Designing a nanobody against a zinc-binding dehydrogenase

Let's begin with a glutamate. It sits on a loop of our target, a zinc-binding dehydrogenase from Enterobacteriaceae, and the starting nanobody gathers a lysine, a tryptophan and a threonine around its negative charge. The structures here are computed rather than measured, and every verdict on binding is a prediction from a modeled interface.

Here is the target: ECFAIGAHAVRRAEIKAEQNVLVVGAGPIGLATAAIARAKGAHVVVADIDCLRRQHVVDHLAINVFDPTQEGFIAALSEVFGGELACVVLDATGNKASMSHDVNLIRHGGKIVFIGLYIGELVIDDPTFHKKETTLLSS

And here is the starting nanobody: QVQLVESGGGLVRTGGSLRLSCAASGSSIGAGAMKWYRQAPGLQREWIATIDDEGDTYYASSVEGRFTGSRENEETVYLYLNNLEPEDTAVYYCEVAVESSLGPYWGQGTQVTVSS

Here is the predicted structure of the unmutated complex.
């Protein structure tokens, strides 16, 4: 199930080899999504606030992983992505704060895919959304 | 465990051609993207080509137009090296990532030497 959900999200995002992909949330769905994106040949980074989940990513996937709440996260992300931000953000958290912030993590022309469900309203910074010519998808 | 074997390297003159192959074994479901890198003496490994699971190809600007990748099947890809120059002298490595494993797998490499 987690692999089917992750595979669908990767297809929705039209992820291609060599693209910079950030997966937010390292729960079962996020991990499956990250593994599938990496198998497609994308450059995958994972972000999760939970240190045990981050250690699991390191131990089992050997994928770069960051705490998205840590000072310097955006700079570290850009460094790993060769000076730009994510082409695709796949958010598996279902968390309002995470989902609302994703627009700051993409490059111009980037895509955001919400995999996790949040019951409620999301607020997205409209000037940034427009400036980056963002594509927002649900999966 | 996935094992990778690169082959097809050798000594060739400037302007010559070679075909490199990379065979993966131990994967039960179609291998993911397979990538080619090279490492010249004293330099860092350089990504040069990717052949994805559908056979689509991606190239570094340094080799585009001269090198061509292809996928024979789920376990085997080729890299055709054309119009070789001395600057192409390097050990060429293959990498594969699969969904179910720790990190990507690498072969031991195959030496390509291009003489004047």

We number sequentially along each chain, without an antibody scheme. That glutamate is target Glu18. It forms a salt bridge with binder Lys35 in CDR1, and hydrogen bonds with framework Trp47 and CDR2 Thr50. Nearby, binder Ala33 bonds backbone to backbone with target Ala39, and binder Asp53 pairs with target Lys40. CDR3 lies against the target's helices around Arg38. Each trial mutates the best design so far, which we call the parent sequence.

Trial 1 is K35L+A97S, in CDR1 and CDR3, and it ranks far worse. The complex cannot be modeled reliably, so we have only the old contacts to go on. Leucine can replace neither the lysine's salt bridge to target Glu18 nor its hydrogen bond to the Gly41 backbone. That is a plausible cause, though serine beside target Arg38 may contribute.

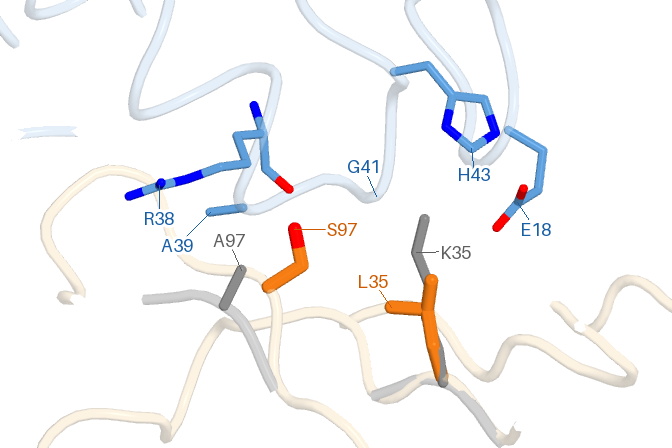
K35L+A97S is overlaid on the parent's pose, with old side chains gray, new ones orange, and target residues including Glu18, Arg38 and Gly41 blue. In every panel, a dashed line is a polar contact in that particular model; some don't hold up in repeat predictions, and the text doesn't count them.

Trial 2, E54D+G103N, in CDR2 and CDR3, leaves the ranking essentially unchanged. Binder Asn103 hydrogen-bonds to the target backbone at His60 and Ala62 and rests against Leu61, while binder Asp54 gives up a marginal contact with target Lys40. New hydrogen bonds need not bring a net benefit, and we keep the starting sequence.

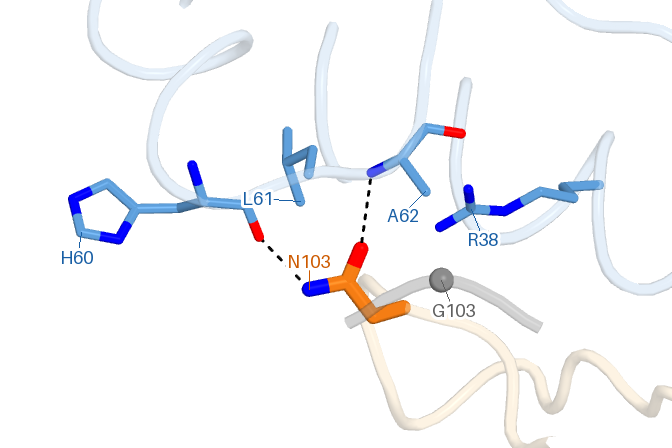
G103N is shown with target Arg38, His60, Leu61 and Ala62.

Trial 3 makes V98P+E99L in CDR3, and it ranks better. Binder Glu99 lay against target Ile36 and Ala39, nonpolar company for a carboxylate. Leucine instead nestles among Phe3, Ala35 and Ile36 on the target's helices. With proline at 98, a backbone hydrogen bond to target Arg38 disappears. The hydrophobic match seems the likelier benefit, but we cannot separate the mutations, and both enter the parent sequence.

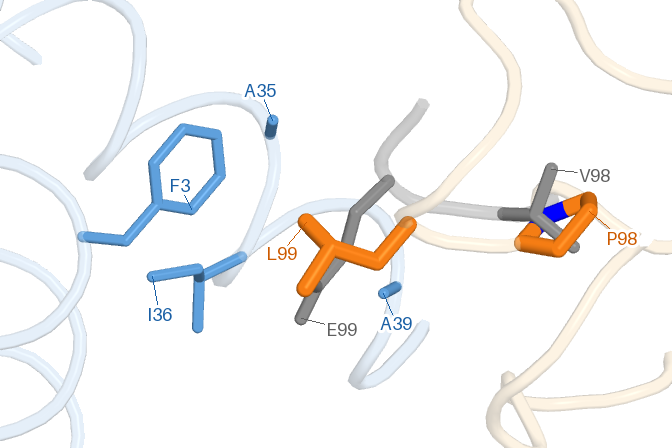
V98P+E99L appears beside target Phe3, Ala35, Ile36 and Ala39.

Trial 4, K35R+L99N+S101I, brings a large predicted loss, with no dependable structure. Arginine keeps the positive charge but may fit poorly between target Glu18 and Gly41. Asparagine offers the nonpolar patch a polar amide, and isoleucine adds bulk where binder Ser101 only grazed target Arg38. Any of these could be responsible.

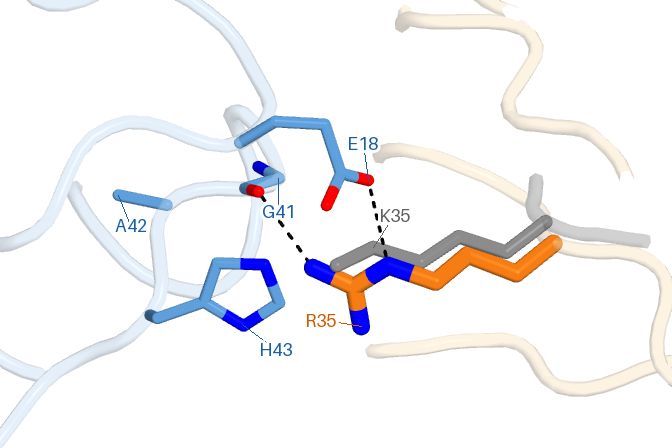
K35R is drawn with target Glu18, Gly41, Ala42 and His43.

Trial 5, L99I+L102Y in CDR3, is predicted to improve binding greatly. Binder Ile99 keeps target Phe3 and Ile36 and trades Ala35 for Ala39. Where binder Leu102 touched target His60 and Leu61, tyrosine stretches along Asp59 through Ala62 and hydrogen-bonds to the Val58 backbone. Its own backbone bonds to target Arg38 and Ala62, and binder Ala33 now meets target Lys40. A broad ring with a polar tip seems well suited to this helix end, though isoleucine may share the credit. We carry both forward.

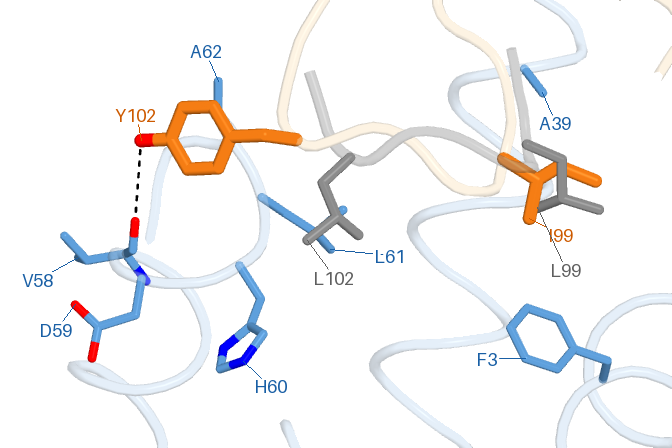
L99I+L102Y is shown against target Phe3, Ala39 and Val58 through Ala62.

Trial 6 takes A97Y+S101L, also in CDR3, and ranks much worse. Binder Tyr97 leans on target Arg38, as alanine did. Binder Leu101 reaches target Phe3, Leu31 and Leu61, but the backbone bond from this position to Arg38 goes, and binder Ile99 leaves target Ile36. The new hydrophobic contacts may come at the cost of the loop's seating.

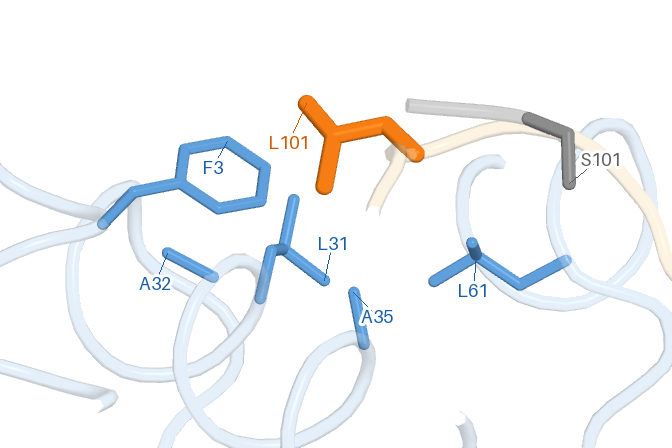
S101L appears near target Phe3, Leu31 and Leu61, with the parent overlaid on the variant's pose.

Trial 7 is A97Y+I99L, and the predicted loss is large. Binder Leu99 covers target Phe3, Ala35 and Ile36, and binder Tyr97 again lies against target Arg38. However, hydrogen bonds vanish between binder Ser101 and target Arg38, and between binder Tyr102 and target Val58. Leucine served well earlier, so I suspect Tyr97 fits poorly with this version of CDR3.

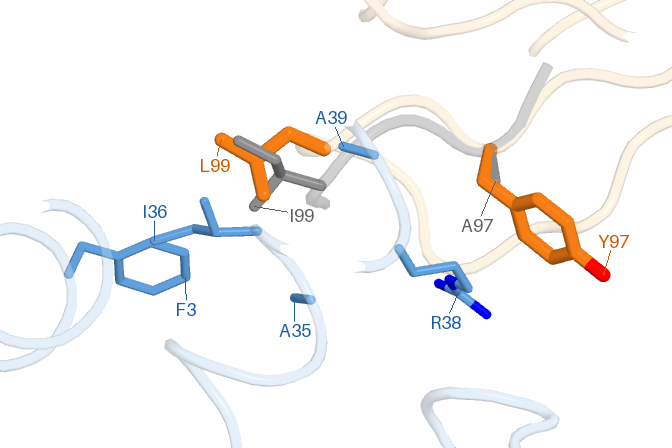
A97Y+I99L is drawn among target Phe3, Ala35, Ile36 and Arg38.

Trial 8, Y58W+S101R+Y102R, is predicted to impair binding severely. In CDR2, tryptophan shifts the ring's contacts from target Lys16 and Ala17 to Ala17 and Glu18. In CDR3, both arginines merely skim the target, and the whole network around binder Tyr102 is gone. That loss probably matters, and positive charges near target Arg38 may add to it.

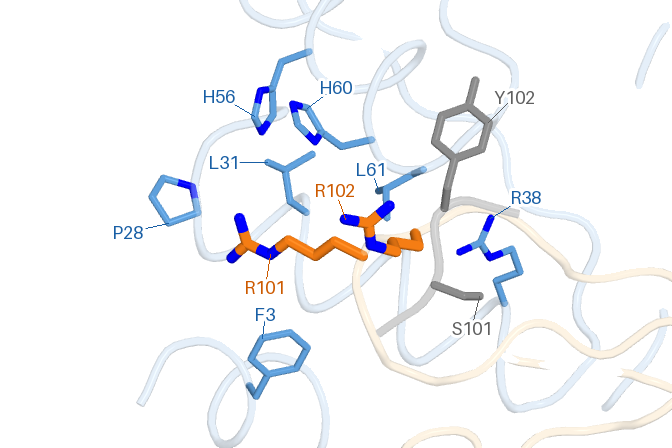
S101R+Y102R is shown with target Phe3, Arg38, His60 and Leu61.

With trial 9, D52E+A97R, the design ranks far worse. Binder Glu52 in CDR2 gains a hydrogen bond to the backbone of target Ala17. But binder Arg97 puts its charge close to target Arg38, and binder Tyr102 loses its bonds to target Val58 and Ala62. Repulsion that unsettles CDR3 is a reasonable reading.

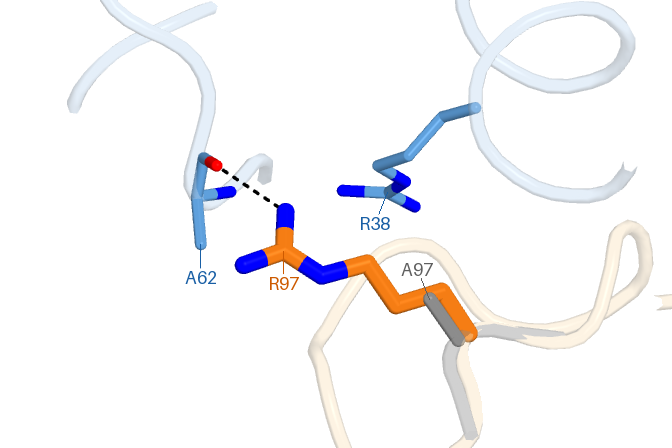
A97R appears beside target Arg38 and Ala62.

Trial 10 introduces G103S+P104F, late in CDR3, for a large predicted loss. Serine makes only glancing contact, while phenylalanine settles against target Arg38 and Ala62. Neighboring binder Tyr102 picks up target Phe3 and Ala35 but loses Asp59 and its bond to Val58. The pair may be pushing that tyrosine out of a better position.

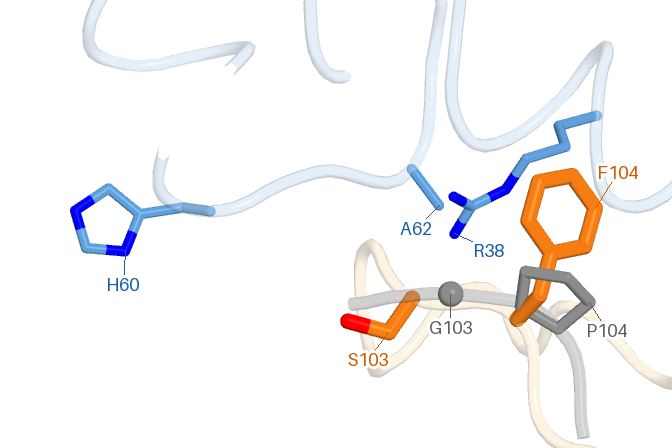
G103S+P104F is drawn with target Arg38, His60 and Ala62.

Trial 11, I99E+G103N, ranks much worse, and the nanobody's placement is uncertain. G103N was tolerated in trial 2, albeit in another background. Suspicion therefore falls on glutamate, which would return a charge to the nonpolar surface of target Phe3, Ile36 and Ala39.

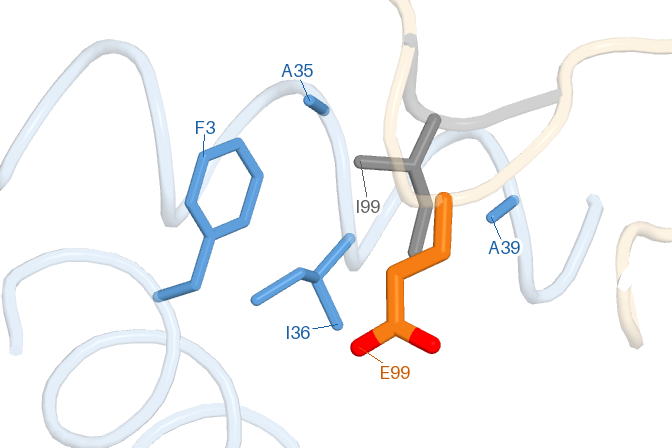
I99E is shown among target Phe3, Ala35, Ile36 and Ala39.

Trial 12 combines D53I+G103T and is predicted to impair binding sharply. Isoleucine removes the CDR2 salt bridge to target Lys40 and scarcely reaches Ala39. Threonine adds only faint contacts, while binder Tyr102 lets go of target Val58 and Asp59. Both the missing charge pair and the disturbed CDR3 could matter.

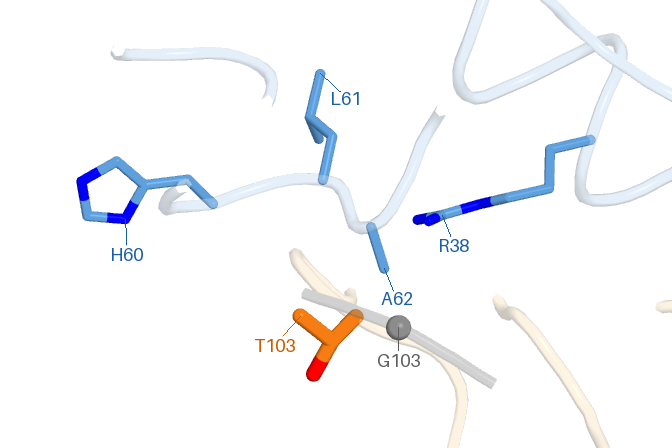
G103T appears with target Arg38, His60, Leu61 and Ala62.

In trial 13, A33L+Y102F gives a large predicted loss and no trustworthy model. Binder Ala33 in CDR1 sits backbone to backbone with target Ala39, where leucine may be too bulky. Phenylalanine lacks the hydroxyl that lets tyrosine bond to target Val58. We cannot say which change costs more.

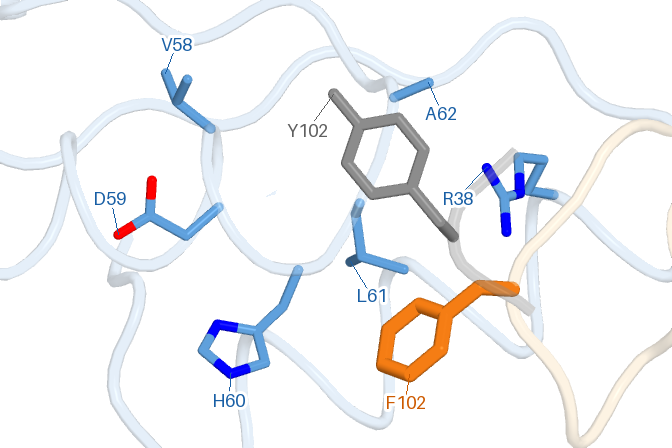
Y102F is overlaid on the parent's pose beside target Arg38 and Val58 through Ala62.

Trial 14, T50N+G103K, ranks far worse, again without a reliable structure. Binder Thr50 fits against target Ala17 and Glu18 and hydrogen-bonds to the latter. Asparagine is also polar, but its different shape may miss that geometry. Lysine would add a charge near target Arg38, though its role is unresolved.

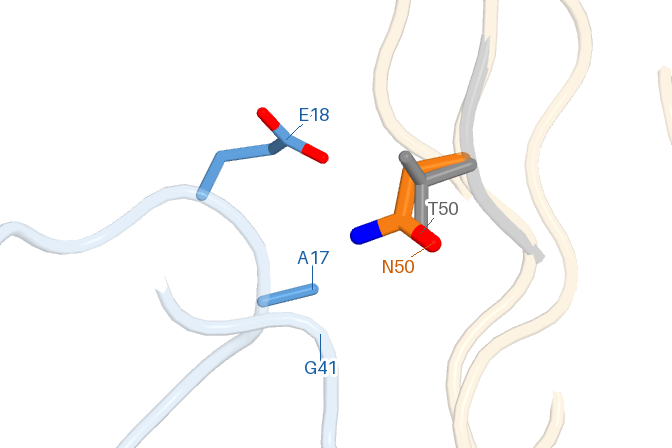
T50N is overlaid on the parent's pose near target Ala17, Glu18 and Gly41.

Trial 15 makes A97Y+Y102L+G103R in CDR3, and we get a predicted gain. Binder Tyr97 now lies across target Arg38 and Ala39 and hydrogen-bonds to the Leu61 backbone. Binder Leu102 gives up the old tyrosine's network and turns to target Phe3, while binder Arg103 finds no lasting contact. Target Arg38 loses its bond to binder Ser101 but gains a salt bridge with binder Glu95.

Recall that A97Y accompanied large losses while Tyr102 was present. Perhaps the two rings compete for room near target Leu61, and the smaller leucine lets Tyr97 settle. No trial isolates that effect, and all three mutations pass into the parent sequence.

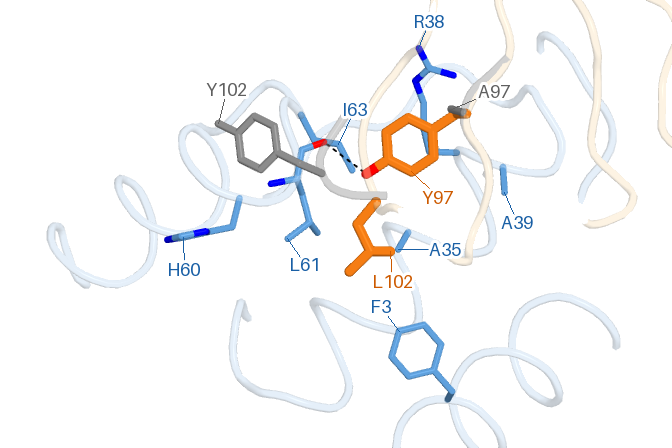
A97Y+Y102L appears with target Phe3, Arg38, Ala39 and Leu61, with the parent overlaid on the variant's pose.

Trial 16, K35H+D52E, in CDR1 and CDR2, is predicted to impair binding greatly. Histidine, shorter than lysine and mostly neutral, contacts target Ala39 and Lys40 instead of Glu18 and Gly41. Binder Trp47 and Thr50 also lose their hydrogen bonds to that glutamate, and binder Ala33 loses its backbone bond. A new salt bridge from binder Glu52 to target Lys40 apparently cannot compensate.

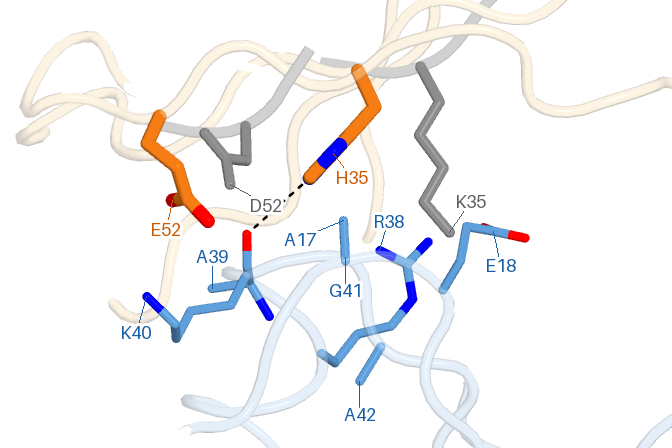
K35H+D52E is drawn with target Glu18, Ala39, Lys40 and Gly41.

Trial 17 is Y97M+L102F, and it ranks much worse. Methionine still touches target Arg38, but loses Ala39 and has no hydroxyl for the Leu61 backbone. Phenylalanine contacts target Ala35 and Leu61 instead of Phe3, while binder Ile99 loses target Ala35 and Ile36. The larger ring may be displacing that isoleucine.

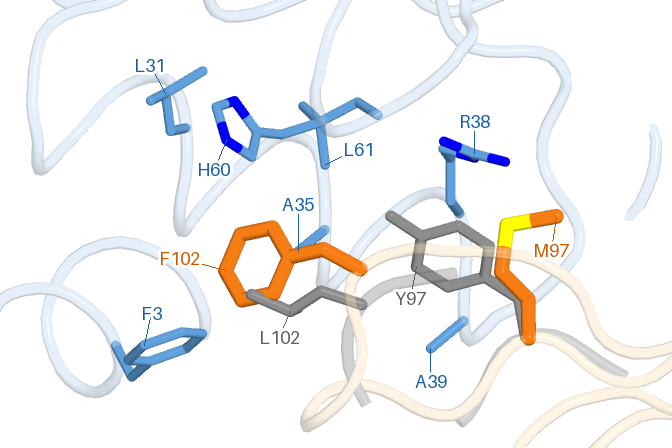
Y97M+L102F is shown among target Phe3, Ala35, Arg38 and Leu61.

Trial 18, G32W+T50H+I99V, produces a large predicted loss, with no convincing placement. Tryptophan adds bulk where a CDR1 glycine brushed target Ala39, histidine alters a partner of target Glu18, and valine offers less surface to the nonpolar patch. There are no new contacts to decide among these explanations.

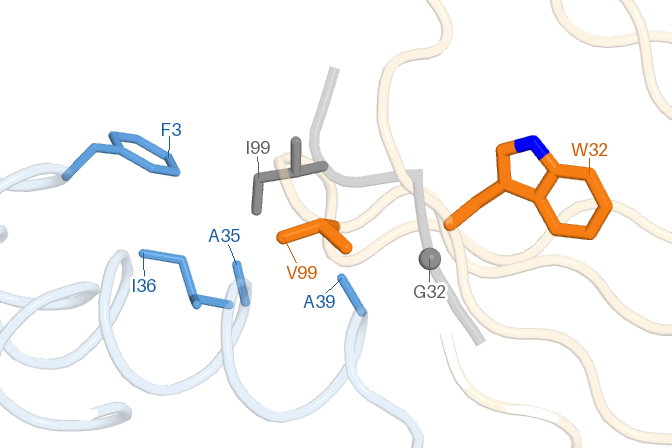
G32W+I99V is overlaid on the parent's pose near target Phe3, Ala35, Ile36 and Ala39.

The best design is thus the one from trial 15. It differs from the start by A97Y+V98P+E99I+G103R, with position 102 back at its original leucine. It ranks far better than the start, and its interface is modeled with confidence.

Here is its sequence: QVQLVESGGGLVRTGGSLRLSCAASGSSIGAGAMKWYRQAPGLQREWIATIDDEGDTYYASSVEGRFTGSRENEETVYLYLNNLEPEDTAVYYCEVYPISSLRPYWGQGTQVTVSS

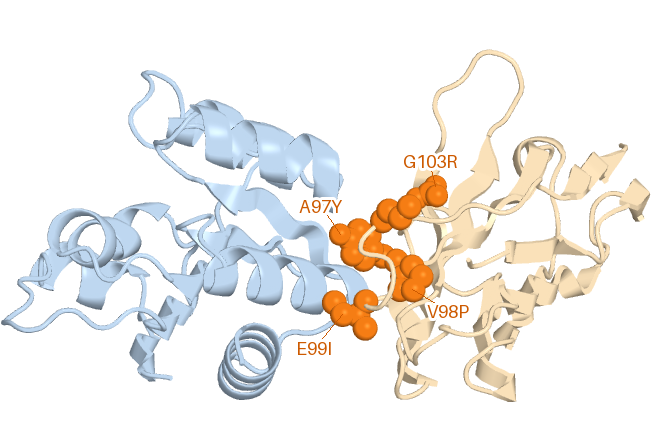
The whole final complex shows the target in pale blue, the binder in pale orange, and side chains that differ from the start as orange spheres.

So what does this target want? Around its Glu18, the predictions favor a lysine at binder position 35, supported by hydrogen bonds from Trp47 and Thr50, with Tyr58 alongside. They favor a small Ala33 against target Ala39 and an acidic Asp53 opposite target Lys40. On the nonpolar patch around target Phe3 and Ile36, they favor isoleucine or leucine at binder position 99. Near target Leu61, they favor one tyrosine bonding to the backbone, from either binder position 102 or 97. The best arrangement has Tyr97 with Leu102, and binder Glu95 paired with target Arg38.

The predictions argue against disturbing the partners of target Glu18, putting a polar side chain at binder position 99, facing target Arg38 with an arginine at 97, or placing tyrosines at both 97 and 102. Because every trial changes several residues, these preferences remain inferences, and a side chain's value can depend on its neighbors in the loop.